Substitutions in a nanobody against a RelE/ParE family toxin

The target was a type II toxin-antitoxin system RelE/ParE family toxin from Oxalobacteraceae.

Target sequence: MSNSSVKPARLAIRWSSTARRSLDRTIAHIHAEDASASQLVLRRLQNALDVIADQPGIGTLTDRRDTRRFPIPKTGHTIDYRVHQGEILVTRWARQRRKG

Starting nanobody, numbered sequentially along the chain: EVQLVESGGGLVQPGGSLRLSCAASGFTFDDNNMYWVRQAPGKGLEWVATIFPDGDGRYYVDSVKGRFTISRDNAKKSLYLQMNSLRAEDTAVYYCARREGFPFNIYNREPRKLYRGQGTLVTVSS

Computed backbone of the complex, before any changes:
């Protein structure tokens, strides 16, 4: 890890096919009930992705190699991601588990 | 025209406190993540903190966690950084910032440019 101050990270973000399909299902389901709710979820996800792009280490490490988890505020969902080949790869979109 | 104007910097002793402010105009402040970044003498730009548009997500670089608090007042189009327990290594020019840009495809996102103000100098010295 470099010890110089870090330029705000501007890594590109990509999604795995599995994660994309999961998000598509969630958005379609919410949209059928309330179109404005689906747009709000997408906006909150976009804000979180900006944070992750700026600071890839912000998420909590999981038990999977190099994979971090970031909860998306007020959406009931989390994403898992890792840094791969100089880009951020979102590998999972999932409903946030309650404590147990 | 987009403007970000920082204020509140100054000279402070180690362990002291300062509160930085940023006045924003020329864009829809309420829809944007806002950032504090800093540049120490002779060093590159370092991300310090980010806050979500409605204030419900606040994120910090590890070196300032527990000491700095980012906040915003959307009615006043203002961003703040409360800095407590200041250390010599916090000496830097502090910038209020936002990401410029075009709405992006959620699945393939290219980096967006950082827009920042002129900065306010914080010096932490005995």
């Amino acid at each position: 890890m470099s010890n110089s101050s870090v330029k705000p990270a501007r890594l590109a973000i990509r999604w795995s096919s599995t994660a994309r399909r999961s998000l598509d299902r969630t958005i379609a389901h919410i949209h059928a009930e309330d179109a404005s709710a689906s747009q709000l979820v997408l906006r909150r996800l976009q804000n979180a992705l900006d944070v992750i792009a700026d600071q890839p280490g912000i998420g909590t490490l999981t038990d999977r190699r190099d994979t971090r988890r970031f909860p998306i505020p007020k959406t009931g969902h989390t994403i898992d991601y890792r840094v791969h080949q100089g880009e951020i790869l979102v590998t999972r979109w999932a409903r946030q588990r309650r404590k147990g | 025209e987009v403007q970000l104007v920082e204020s509140g910097g100054g000279l402070v002793q180690p362990g002291g406190s300062l509160r930085l402010s940023c006045a924003a105009s020329g864009f829809t402040f309420d829809d944007n993540n806002m950032y504090w970044v800093r540049q120490a003498p002779g060093k590159g730009l370092e991300w310090v903190a980010t806050i979500f548009p409605d204030g419900d997500g606040r994120y910090y670089v590890d070196s300032v966690k527990g000491r700095f608090t980012i906040s915003r007042d959307n009615a006043k189009k203002s961003l703040y950084l409360q800095m407590n327990s200041l250390r010599a290594e916090d000496t830097a020019v502090y910038y209020c910032a936002r990401r410029e840009g075009f709405p992006f495809n959620i699945y393939n996102r290219e980096p967006r440019k950082l827009y920042r103000g002129q900065g306010t100098l914080v010096t932490v010295s005995s």

All structures and effects on binding described here were computed predictions, plausible perhaps, but never measured.

Round 1 tried N108→W in the binder's CDR3 and was predicted to be tolerated, with no gain. N108 had only grazed target I13 and R14. The larger tryptophan rested against R14, but binder I106 lost its backbone hydrogen bond to target W15, and both I106 and R109 lost contact with target L49. These changes may have cancelled out. The starting design remained the baseline.

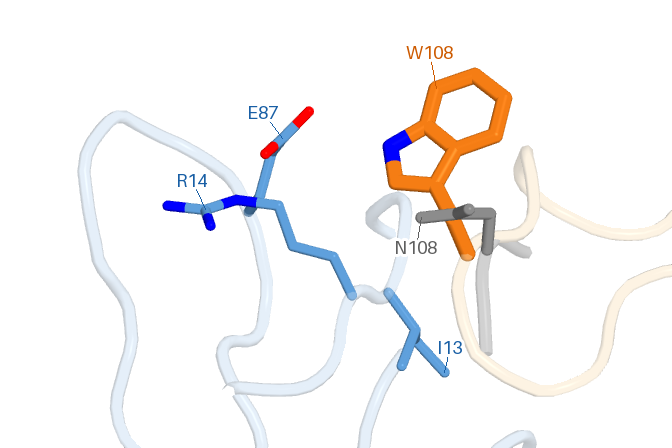
N108→W near target I13, R14 and E87, with the old side chain in gray, the new one in orange and target residues in blue. These views use one predicted model apiece and draw its polar contacts as dashes; the text follows the consensus of the predictions, so the two can differ.

In round 2, the CDR3 substitution F104→L ranked about level with the baseline and was not kept. Neither side chain touched the target consistently, which probably explained why the ring was dispensable.

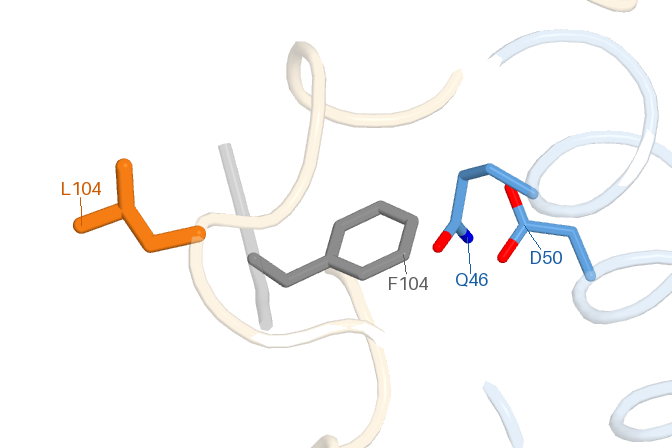
F104→L near target Q46 and D50.

Round 3 made D54→E in CDR2, which was predicted to be tolerated but was not adopted. The aspartate had formed salt bridges with target R44 and K74. Glutamate, carrying the same charge one carbon farther out, kept only the bridge to R44, at no apparent cost.

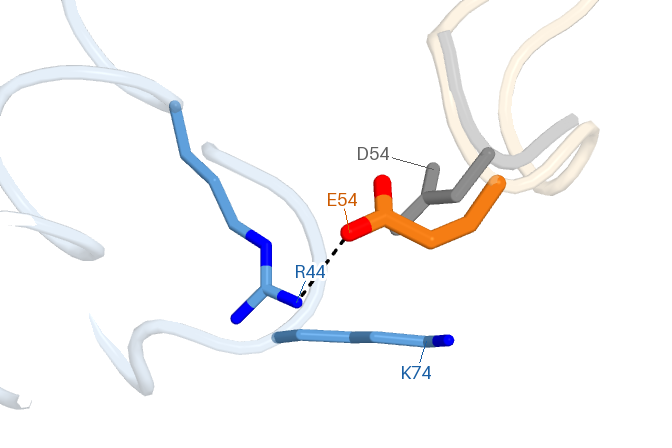
Binder D54→E with target R44 and K74.

Round 4 introduced N33→L in CDR1, and the design ranked better. Asparagine had leaned on target N47 and hydrogen-bonded to its backbone. Leucine gave up that bond but lay across N47, D50 and V51 on the target helix. Broader packing, including the nonpolar V51, seemed worth more than the polar bond. L33 entered the baseline.

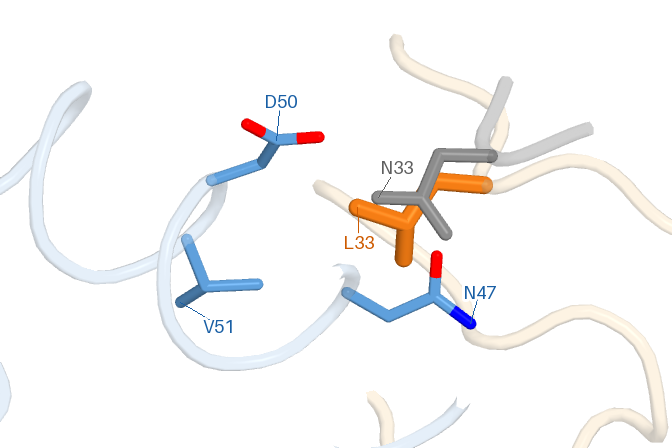
N33→L with target N47, D50 and V51.

The CDR2 substitution G57→T, in round 5, was predicted to be damaging and was set aside. Threonine settled against target P73, which glycine had scarcely reached. However, binder L33, P53 and D56 lost their packing against target V51, N47 and K74, respectively. Replacing flexible glycine with a branched residue may have shifted the neighboring loops.

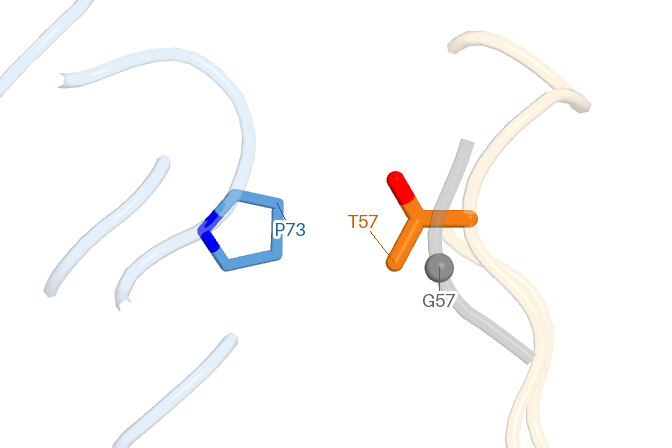
G57→T beside target P73.

Round 6 combined F102→T and L114→Y in CDR3, leaving the ranking about the same and the baseline unchanged. Threonine lost the contacts that F102 had made with target R43 and Q46, while tyrosine reached target R10 from a previously unengaged position. A loss and a gain might have balanced, but neither substitution was tested alone.

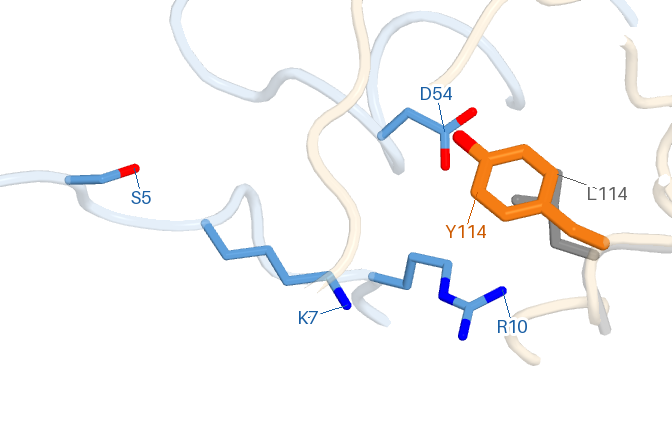
L114→Y with target S5, K7, R10 and D54.

In round 7, E110→F and L114→Q, both in CDR3, ranked worse and were dropped. Phenylalanine could not replace the salt bridge from E110 to target R14, and neither new residue found a lasting partner. Binder L33 also came away from target D50 and V51, and binder P111 from target A12. The cost could not be assigned to either substitution.

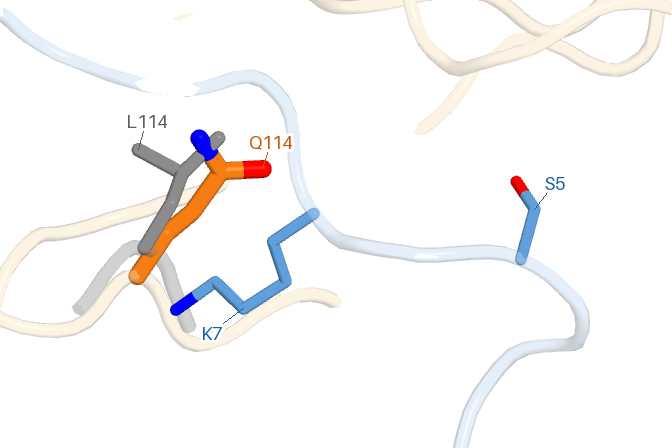
L114→Q near target S5 and K7.

Round 8 tested L114→I alone in CDR3, and it was predicted to be damaging. Unlike the unengaged leucine, isoleucine touched target V6 and made a backbone hydrogen bond with it, while binder R99 gained contact with target D50. These added contacts did not explain the decline. The baseline kept L114.

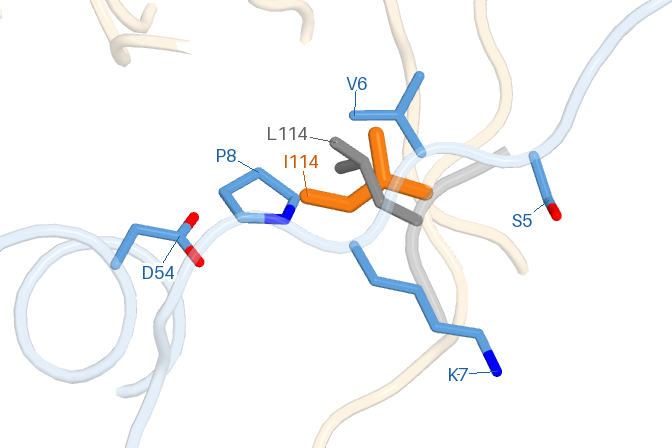
L114→I with target S5, V6, K7 and P8.

Round 9 paired D54→E with G57→T in CDR2. The combination ranked better and became the baseline. T57 again rested on target P73, the salt bridge from binder position 54 to target R44 faded to a glancing contact, and binder L114 gained packing against target P8. Earlier, E54 alone had been neutral on the starting design, and T57 alone had been damaging. The packing losses of round 5 did not recur, so glutamate perhaps helped the loop accommodate threonine. The single substitutions had been a poor guide to the pair.

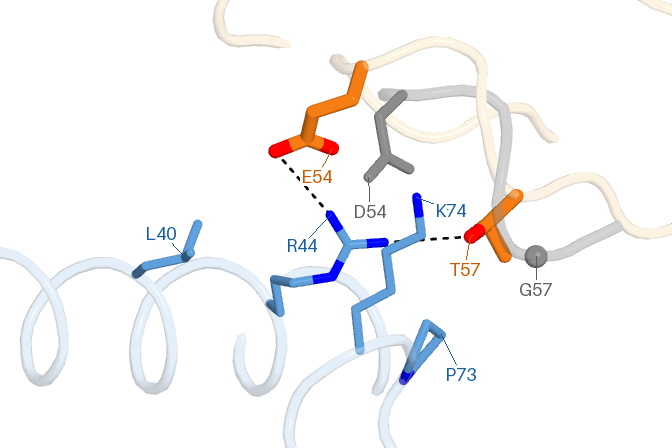
Binder D54→E and G57→T with target L40, R44, P73 and K74.

R109→W, the CDR3 substitution of round 10, was predicted to be tolerated. Tryptophan preserved the backbone hydrogen bond with target I13 and the packing on I13 and L49. It replaced arginine's salt bridge to target D50 and hydrogen bond to target Q46 with packing against both, while binder Y107 lost its backbone bond to target W15. The broad ring apparently compensated without adding anything, so R109 stayed.

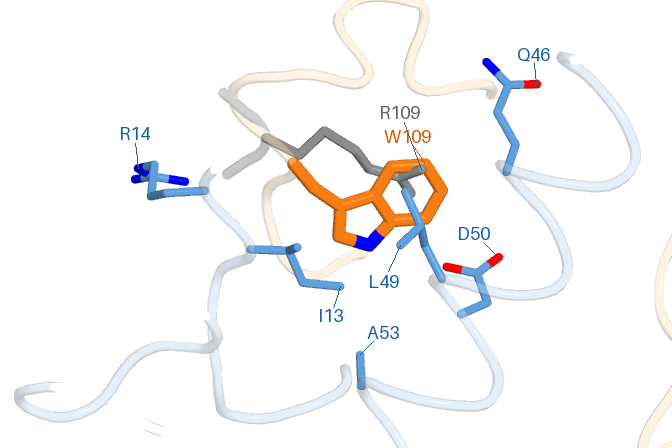
R109→W with target I13, Q46, L49 and D50.

Round 11 brought together F52→T in CDR2 and I106→W in CDR3. The design ranked far worse and was discarded. F52 had covered target N47, A48 and P73, and I106 had nestled against target L45, Q46 and L49. Afterward, the binder could not be placed reliably on the target. Removing a ring at one patch or crowding the other could each have been responsible.

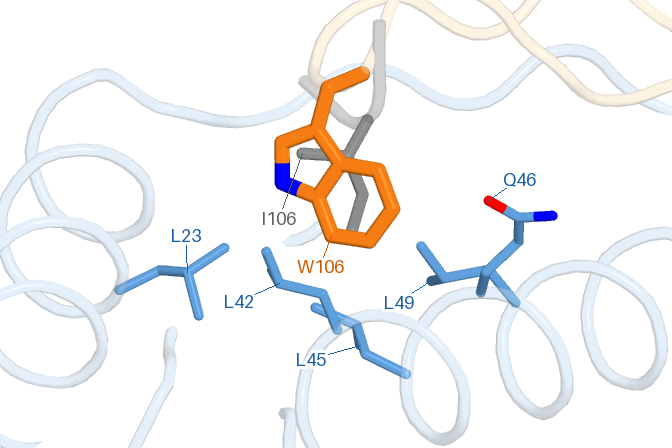
I106→W with target L23, L42, L45, Q46 and L49.

In round 12, F52→W in CDR2 was predicted to be damaging. Tryptophan retained phenylalanine's partners and added target R44, but binder L33 lost contact with target D50. The bulkier ring may have disturbed the fit along the helix that both binder residues touched. F52 was retained.

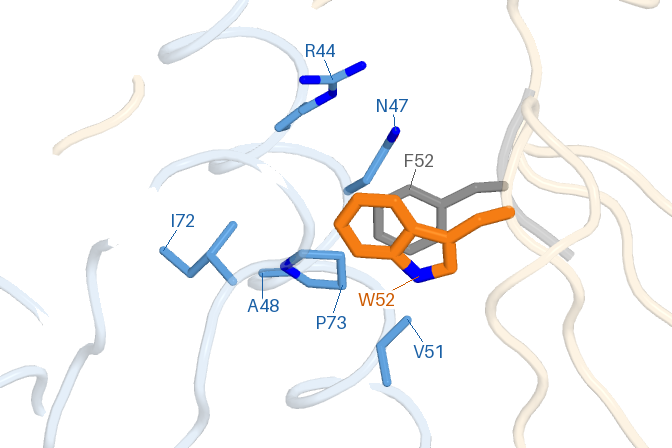
F52→W with target R44, N47, A48 and P73.

Round 13 made Y107→W in CDR3, and the ranking hardly moved. Both rings lay against target W15, R20, L23 and D24, with the backbone bond to W15 intact. The tyrosine's hydrogen bond to D24 disappeared, as did the contact between binder I106 and target L45. Aromatic packing seemed to matter more than the hydroxyl, and the baseline kept Y107.

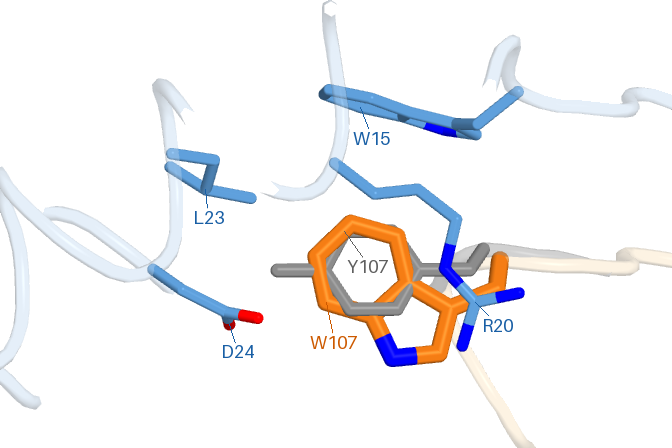
Y107→W with target W15, R20, L23 and D24.

The CDR3 pair P111→R and L114→Y, in round 14, was predicted to be severely damaging and was not carried forward. Proline had sat against target R10 and A12, whereas arginine touched R10 and L11 and hydrogen-bonded to the R10 backbone. Binder position 114 exchanged packing on target P8 for a hydrogen bond to target D54, and binder F52 lost target A48. Since Y114 had been tolerated in round 6, losing proline's rigidity or placing a positive charge beside R10 was a plausible cause, though the different backgrounds left this unproven.

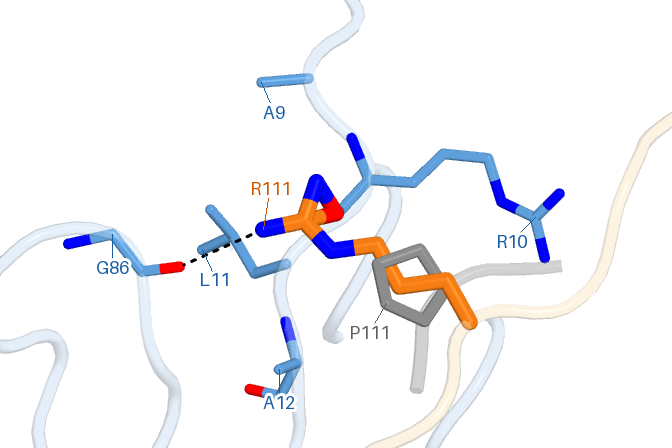
P111→R with target A9, R10, L11 and A12.

Round 15 introduced Y35→R in CDR1, which was predicted to be advantageous. Tyrosine had touched target D54 and hydrogen-bonded to it, and arginine formed a salt bridge there instead. A complementary charge probably suited this acidic residue better than a neutral hydroxyl did. Although binder L114 lost contact with target P8, R35 joined the baseline.

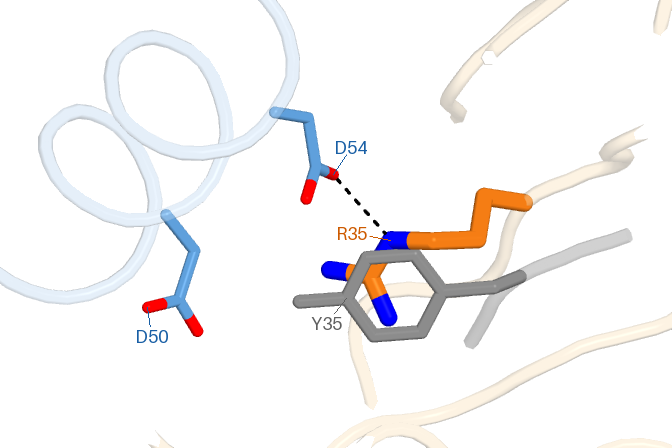
Y35→R with target D50 and D54.

In round 16, R112→T in CDR3 ranked about the same and was not adopted. The salt bridge to target D50 gave way to a backbone hydrogen bond with target A9. Binder R109 also paired with D50, which may have made the R112 bridge expendable.

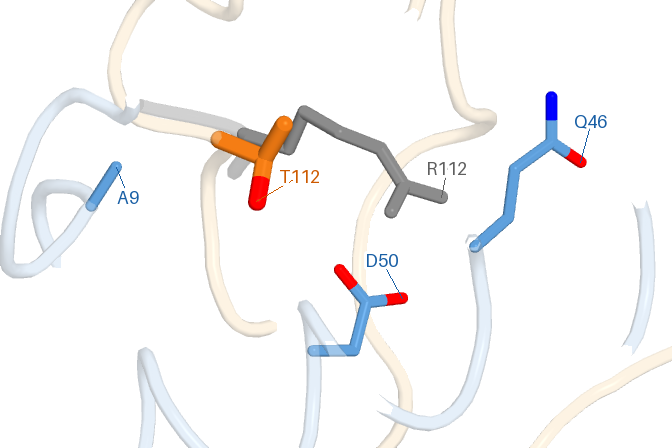
R112→T with target A9, Q46 and D50.

The best design was therefore the baseline from round 15, carrying N33→L, Y35→R, D54→E and G57→T. It ranked far better than the start, and its interface was predicted with confidence. In this model, binder E54 formed a salt bridge with target R44, and binder T57 hydrogen-bonded to the same residue.

Final sequence: EVQLVESGGGLVQPGGSLRLSCAASGFTFDDNLMRWVRQAPGKGLEWVATIFPEGDTRYYVDSVKGRFTISRDNAKKSLYLQMNSLRAEDTAVYYCARREGFPFNIYNREPRKLYRGQGTLVTVSS

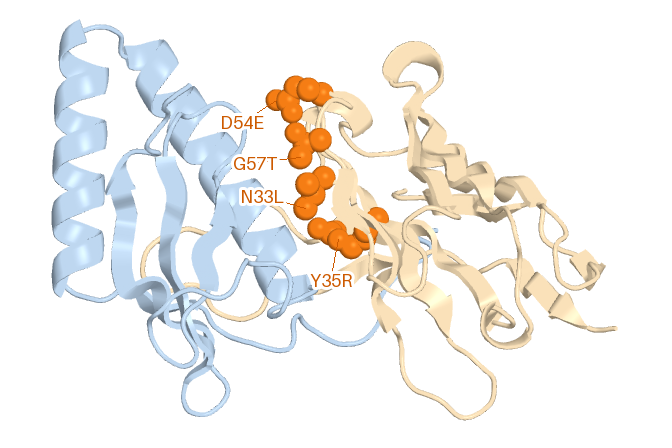
The whole final complex, with the target in pale blue, the binder in pale orange and the side chains that differ from the start as orange spheres.

Overall, the predictions favored a binder that laid nonpolar side chains along the target helix around N47 and matched the charges nearby. Binder L33 covered target N47, D50 and V51, while F52 spanned target N47 and P73. Binder I106 met target L45 and L49, and the unvaried Y59 met target V51, I58 and F70. Positive binder residues faced the target's acids, with R35 and R99 at D54, and R109 and R112 at D50. Acidic binder D31, E54 and D56 faced the target's basic R43, R44 and K74. Threonine at binder position 57 was favored only alongside E54.

In CDR3, the favored design made backbone hydrogen bonds to the target strand at I13 and W15. Tyrosine or tryptophan served at binder position 107, and arginine or tryptophan at 109, while 104, 108 and 112 each tolerated the substitution tried. The predictions argued against tryptophan at 52 and isoleucine at 114, even though both reached new target residues. They also suggested caution in replacing I106, E110 or P111, although that evidence came only from paired substitutions.